The starting design was a 64-residue minibinder that laid two helices against a largely helical surface of an Hpt domain-containing protein from Planctomycetia.

Target sequence: MNLQTQDQMADVLDVEDLLARCLGNVEFAQRILAKFEQRCDEDLEELEKAVFGSDSDSVARLAHRLKGASANASASRLQKHASEIERAARNRSLDGVPASLESLKEEWKRFRQAVSLFGPATERSEQSA

Starting binder: MSKLEKFKKDLKELYLEFVETGKSFLKKSGGSEEDIEKLKNFEKFAADLLAYFQEALERLKKKQ

Predicted starting complex, target first:
């Protein structure tokens, strides 16, 4: 029996909290998530490069930004993983960061899946306005 | 369109959407204490999120 799976899915993207942050405006919340997804995908790529380059200052800076952005997107699991990486980088202890990065990447995949289930299927028309 | 130009357009659109969403909420609001608190939380959320994207814009400019 896997009692923890439902708990973790609720922490991946808290749709009710995000909707409250957006004054109940579903379309606005969906647009926020789309913009956040695009930006954080690029930030995660930069974070990975900084980790492989052992650039502790960049790792701390990028992880801090991901932590804040994740909180704004109501993604507490993602926020937790980013916070762990930030802490390690600030301590200049990158030995465990590659494993933490893998956990963050796994959580990122779960987050993107949650966004796709919440978001509208035809957002492409908005790009031409 | 370059990445920088697309980012600038997306940020401007986001700002306008915050403004319009807040105005729409205020227009429908009866002025309850709960609604006022929701609007204050919304304004803080807007400031935090816009700051996030603005900092990302600055990093993108440095890569140019």
């Amino acid at each position: 029996m896997n009692l923890q799976t439902q708990d973790q899915m609720a922490d991946v993207l808290d749709v009710e909290d995000l909707l409250a942050r957006c004054l109940g405006n579903v379309e606005f919340a969906q647009r926020i998530l789309a913009k956040f997804e695009q930006r954080c995908d690029e930030d995660l790529e930069e974070l990975e490069k900084a980790v492989f380059g052992s650039d502790s200052d960049s790792v701390a800076r990028l992880a801090h930004r991901l932590k804040g952005a994740s909180a704004n997107a109501s993604a507490s699991r993602l926020q937790k993983h980013a916070s762990e990486i930030e802490r390690a980088a600030r301590n200049r202890s990158l030995d465990g960061v590659p494993a933490s990065l893998e956990s963050l990447k796994e959580e990122w995949k779960r987050f993107r899946q949650a966004v796709s289930l919440f978001g509208p299927a035809t957002e492409r028309s908005e790009q031409s306005a | 369109m370059s990445k920088l130009e697309k980012f600038k357009k997306d940020l401007k659109e986001l700002y306008l959407e915050f403004v319009e969403t807040g105005k729409s909420f205020l227009k429908k609001s009866g002025g309850s204490e709960e609604d006022i608190e929701k609007l204050k939380n919304f304004e803080k959320f807007a400031a935090d999120l816009l700051a996030y994207f603005q900092e990302a814009l600055e990093r993108l400019k440095k890569k140019q």

Binder residues F18, F25, F42, F45 and L49 covered a mostly nonpolar patch around the target's C22, L23, F28 and I32. Farther along the binder's second helix, Y52, F53, E55 and R59 met a charged region that included target R39, D43, E46 and R65. All structures, and all judgments of whether binding rose, fell or held, were computed rather than measured.

After E17R, in the first helix, the modelled interface was plausibly far less stable. The glutamate had rested against target F28 and R31, forming a salt bridge with the latter. With arginine the binder could not be placed reliably, perhaps because an attraction had become a repulsion. The starting design remained the parent sequence, to be replaced only by a candidate that outranked it.

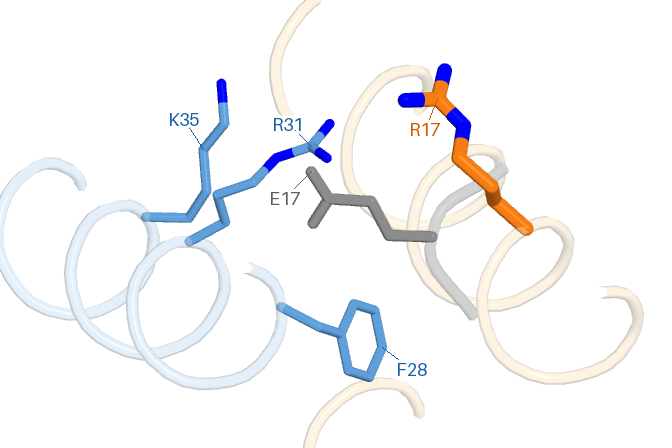
E17R is shown near target F28, R31 and K35, with the old side chain gray, the new one orange and target residues blue. Dashes in these pictures mark polar contacts in a single prediction; the text follows the consensus of the predictions, so the two can differ.

Computationally, the binder carrying E17F bound unfavorably compared with the parent sequence. The ring touched target E27, F28 and R31, but the salt bridge was gone and neighboring contacts shifted. Added nonpolar surface apparently could not make up for the charge pair.

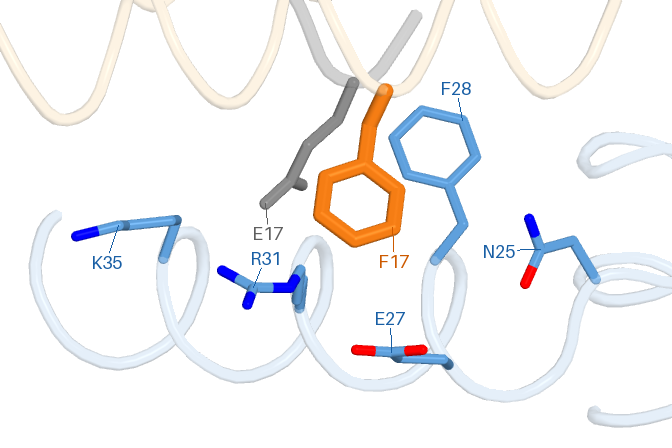
E17F is shown with target E27, F28 and R31.

F25A, also in the first helix, gave weaker predicted binding than the parent sequence. The phenylalanine had leaned on L23 in a target loop, which alanine scarcely reached, probably leaving that hydrophobic side chain less covered.

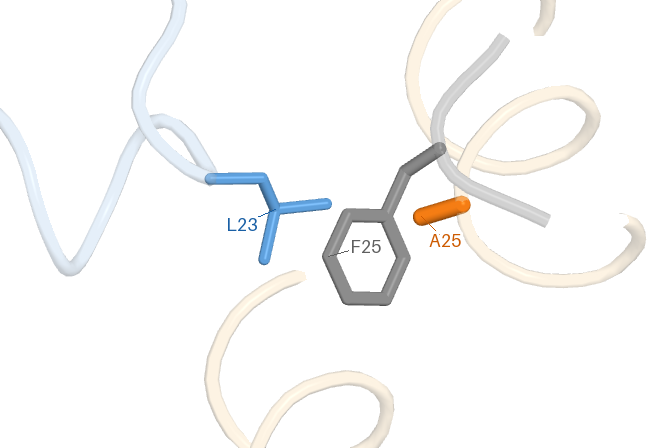
F25A is shown beside target L23.

The E55D variant and the parent sequence were expected to bind about equally. Although shorter, aspartate kept the salt bridge from the second helix to target R65, while binder R59 ceased to lie against that arginine. The substitution was not retained.

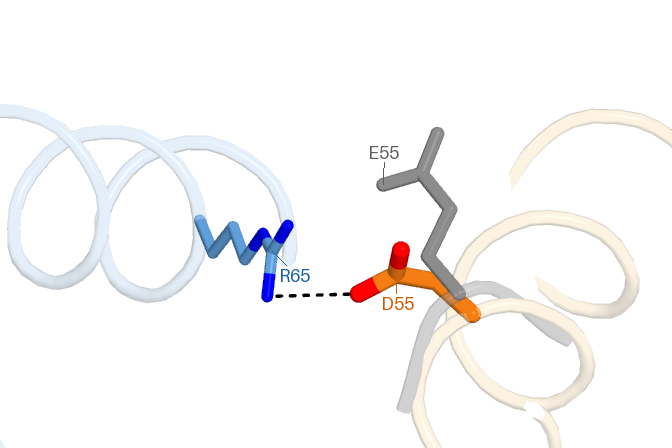
E55D is shown beside target R65.

For K9L, the computed verdict was an equivalent binder. Neither lysine nor leucine made a lasting target contact from this first-helix position, which probably explained the indifference. Lysine stayed.

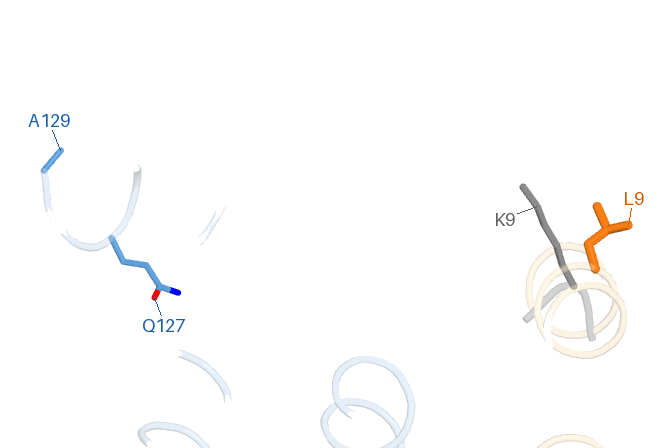
K9L is shown with target Q127 and A129.

With F18R and F53Q together, one in each helix, the interface was predicted to be much less stable. Binder F18 had met target F28 and I32, and F53 had lain along target K35 and R39. No dependable binding arrangement emerged. Putting a charge against a nonpolar patch and removing aromatic surface could both have been costly, but the effects could not be separated.

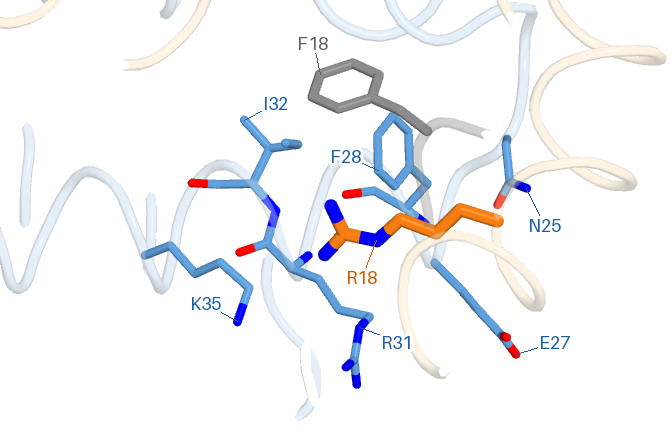
F18R is shown near target F28, R31 and I32, with the variant laid onto the earlier design's pose.

The candidate carrying F42Y and A56S, both in the second helix, compared favorably in computed binding and became the parent sequence. Tyrosine preserved the ring's contacts with target C22, L23 and F28. Where alanine had touched target R39, serine offered a hydrogen bond to target R65. Binder T21 also gained a hydrogen bond to target N25, and binder F45 reached target I32. Neither substitution could be credited alone.

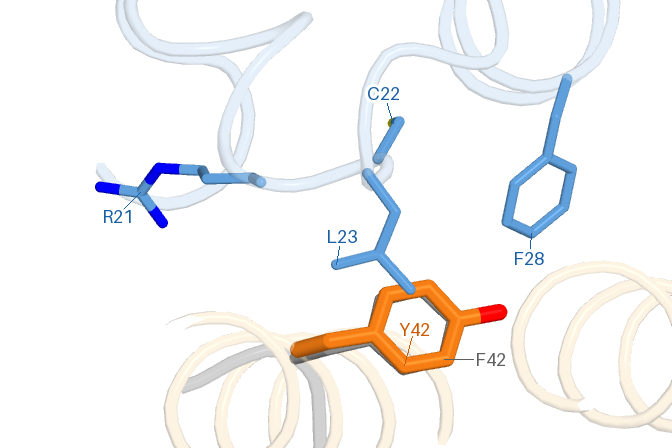
F42Y is shown with target R21, C22, L23 and F28.

T21V, set against this new parent sequence, gave stronger predicted binding and was kept. This first-helix threonine had touched target N25 and F28, hydrogen bonding to the former. Valine gave up the bond but touched both residues and target L23, while binder Y42 lost contact with target C22. A methyl group in place of a hydroxyl seemed to suit these largely nonpolar surroundings.

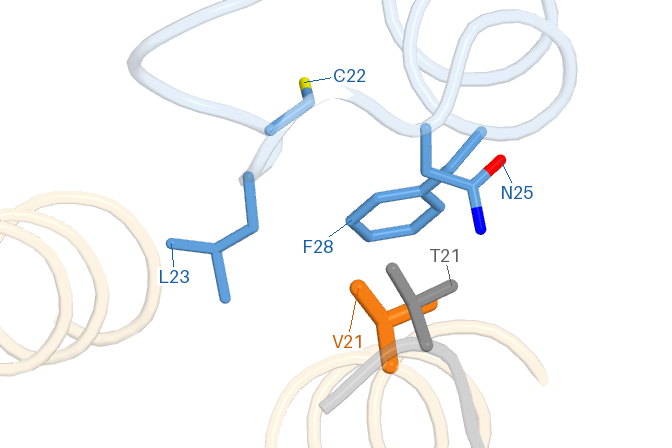
T21V is shown with target C22, L23, N25 and F28.

The F7H variant was predicted to bind more tightly than the parent sequence and replaced it. Early in the first helix, phenylalanine had simply rested on target R39. Histidine kept that contact and added hydrogen bonds to target R39 and E42, suggesting that a polar ring better matched this charged region. Binder K3 also met target E42, and binder D10 formed a salt bridge with target R39, although binder L14, F18 and S56 lost some contact.

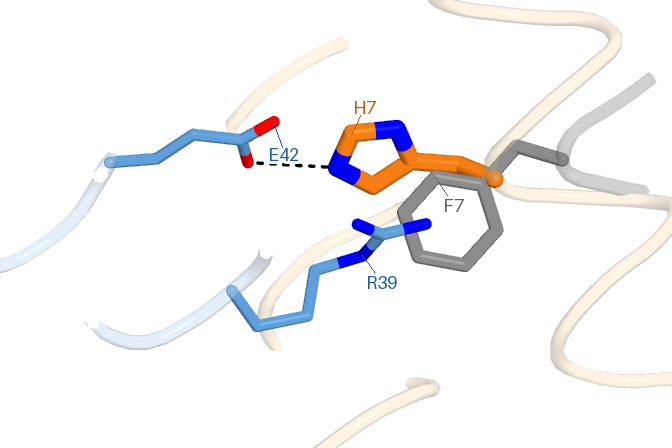
F7H is shown with target R39 and E42.

For F53D, in the second helix, the prediction was an impaired binder. Aspartate formed a salt bridge with target R39, but gave up the ring's contact along target K35 and R39, and binder H7 lost its hydrogen bond to target E42. The long side chains of lysine and arginine offer surface as well as charge, and covering it appeared to be worth more here.

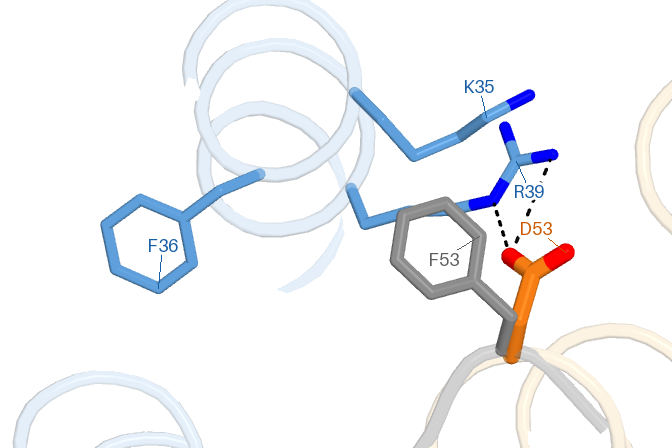
F53D is shown with target K35, F36 and R39.

Following L49R, the modelled interface was plausibly far less stable. This second-helix leucine had sat against target I32, and the candidate found no convincing placement. A long, charged side chain was probably hard to accommodate on that nonpolar surface.

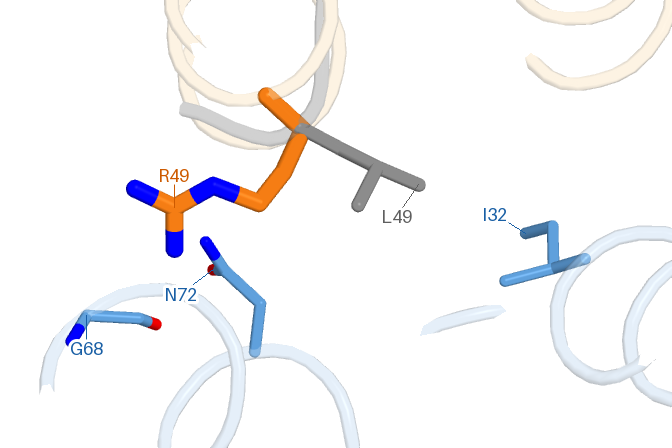
L49R is shown near target I32, G68 and N72, with the variant laid onto the earlier design's pose.

Computationally, the binder carrying H7Y and F45S bound very unfavorably compared with the parent sequence. Tyrosine still touched target R39 but lacked histidine's hydrogen bonds. In the second helix, F45 had spanned target R21, C22, I32 and N72, whereas serine only hydrogen bonded to R21. Either loss, or both, might have been responsible.

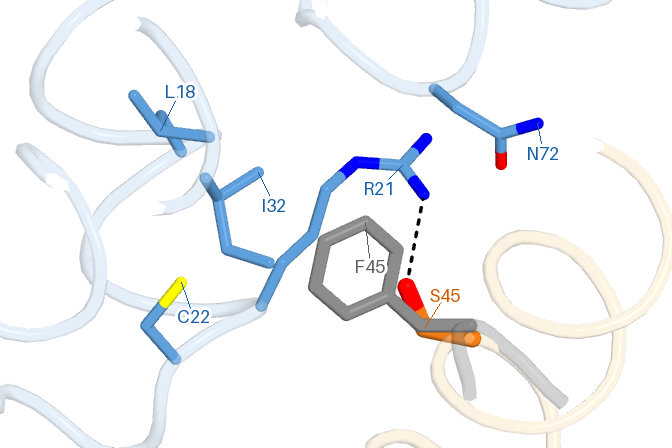
F45S is shown with target L18, R21, C22, I32 and N72.

S56P gave much weaker predicted binding than the parent sequence. Proline touched target R39 but could not supply serine's hydrogen bond to target R65, and binder H7 lost its bond to target E42. Lacking a backbone amide hydrogen, proline may also have disturbed the second helix.

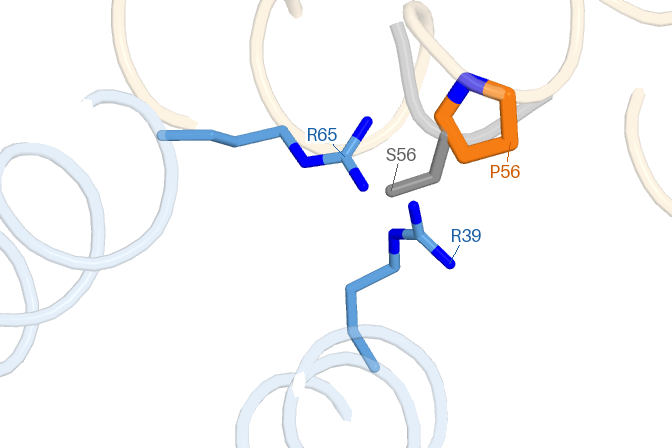
S56P is shown with target R39 and R65.

The variant combining E17D and K38A was expected to bind about as well as the parent sequence, and was not carried forward. Aspartate no longer lay along target R31, but preserved the salt bridge to it and the contact with target F28, consistent with charge mattering more than length. At position 38 in the second helix, lysine and alanine alike only grazed target L23.

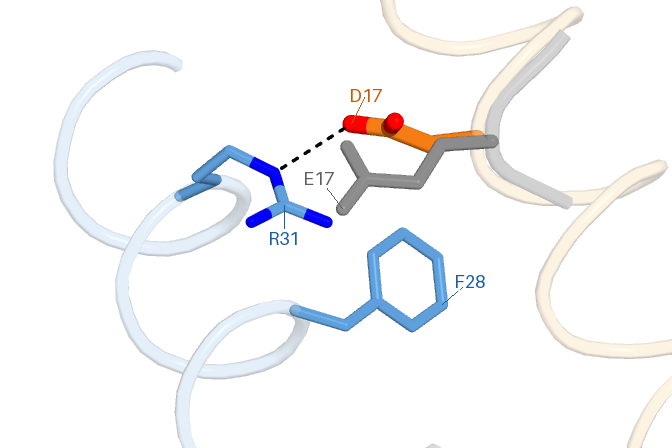
E17D is shown with target F28 and R31.

For R59N, late in the second helix, the computed verdict was an equivalent binder, and arginine stayed. It had formed a salt bridge with target E46 while lying close to the positive charges of target R61 and R65. Asparagine hardly reached those arginines, so an attraction and a repulsion may have been removed together.

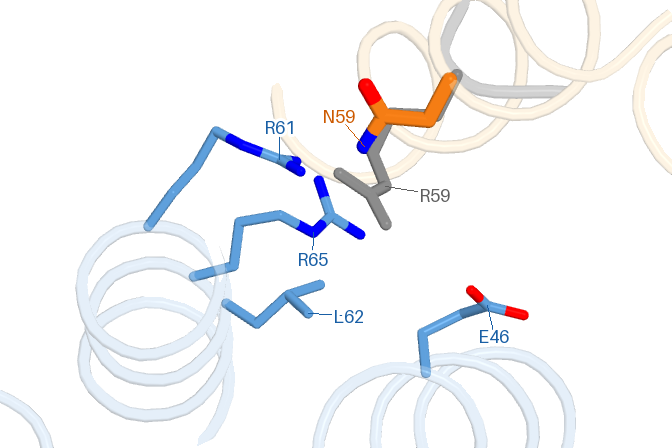
R59N is shown with target E46, R61, L62 and R65.

After E55M, the predicted interface was plausibly less stable. Methionine merely brushed target R65, with which glutamate had formed a salt bridge, and new salt bridges elsewhere did not appear to compensate. Since aspartate had been tolerated here, the negative charge was the likely contribution.

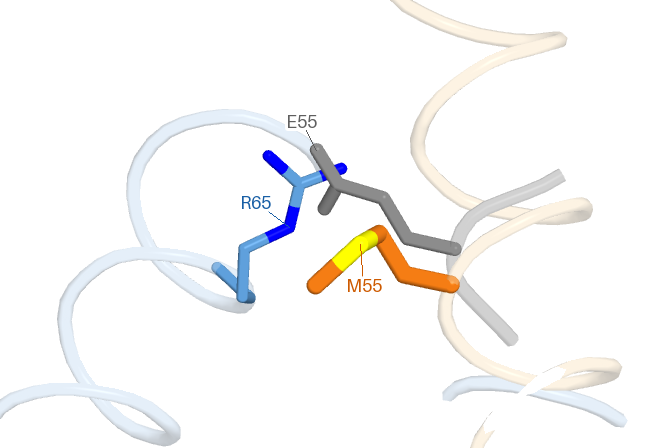
E55M is shown beside target R65.

In the calculations, the binder carrying E13G bound less favorably than the parent sequence. Glycine removed a salt bridge to target K35 and made no lasting contact of its own, while binder K3 lost touch with target E42. Its flexibility may also have loosened the first helix.

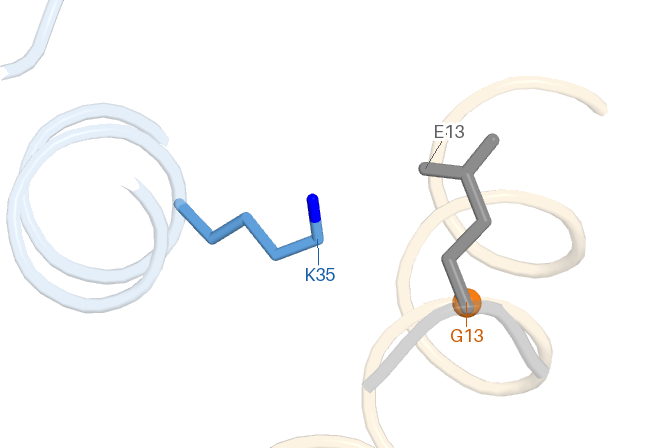
E13G is shown beside target K35.

The best design overall carried F7H, T21V, F42Y and A56S. It was predicted to bind far better than the starting design, and its interface was modelled with confidence.

Final binder: MSKLEKHKKDLKELYLEFVEVGKSFLKKSGGSEEDIEKLKNYEKFAADLLAYFQESLERLKKKQ

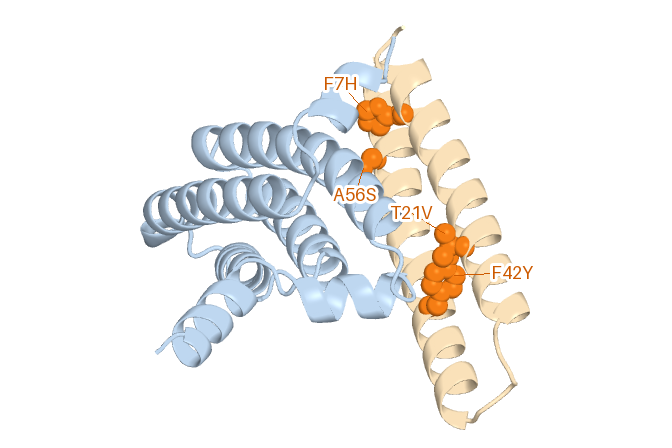
The whole final complex is shown with the target pale blue, the binder pale orange and the side chains that differ from the start as orange spheres.

For this target, the predictions favored a hydrophobic center flanked by well-matched polar groups. The patch around target L23, F28 and I32 was best served by binder V21, F25 and L49, alongside aromatic rings at 18, 42 and 45, though those rings were changed only in combination with other substitutions. In the charged region, the favored design laid F53 along target K35 and R39, used histidine at 7 to hydrogen bond with target R39 and E42, and had a small polar residue at 56. Binder Y52 hydrogen bonded to target D43 but was never varied.

Acidic side chains were favored at binder positions 13, 17 and 55, facing target K35, R31 and R65 respectively, and aspartate sufficed at 17 and 55. Positions 9, 38 and 59 tolerated the substitutions tried. The predictions argued against removing or reversing those negative charges, placing arginine on the nonpolar patch, trading large contacting rings for small side chains, and introducing proline into the second helix.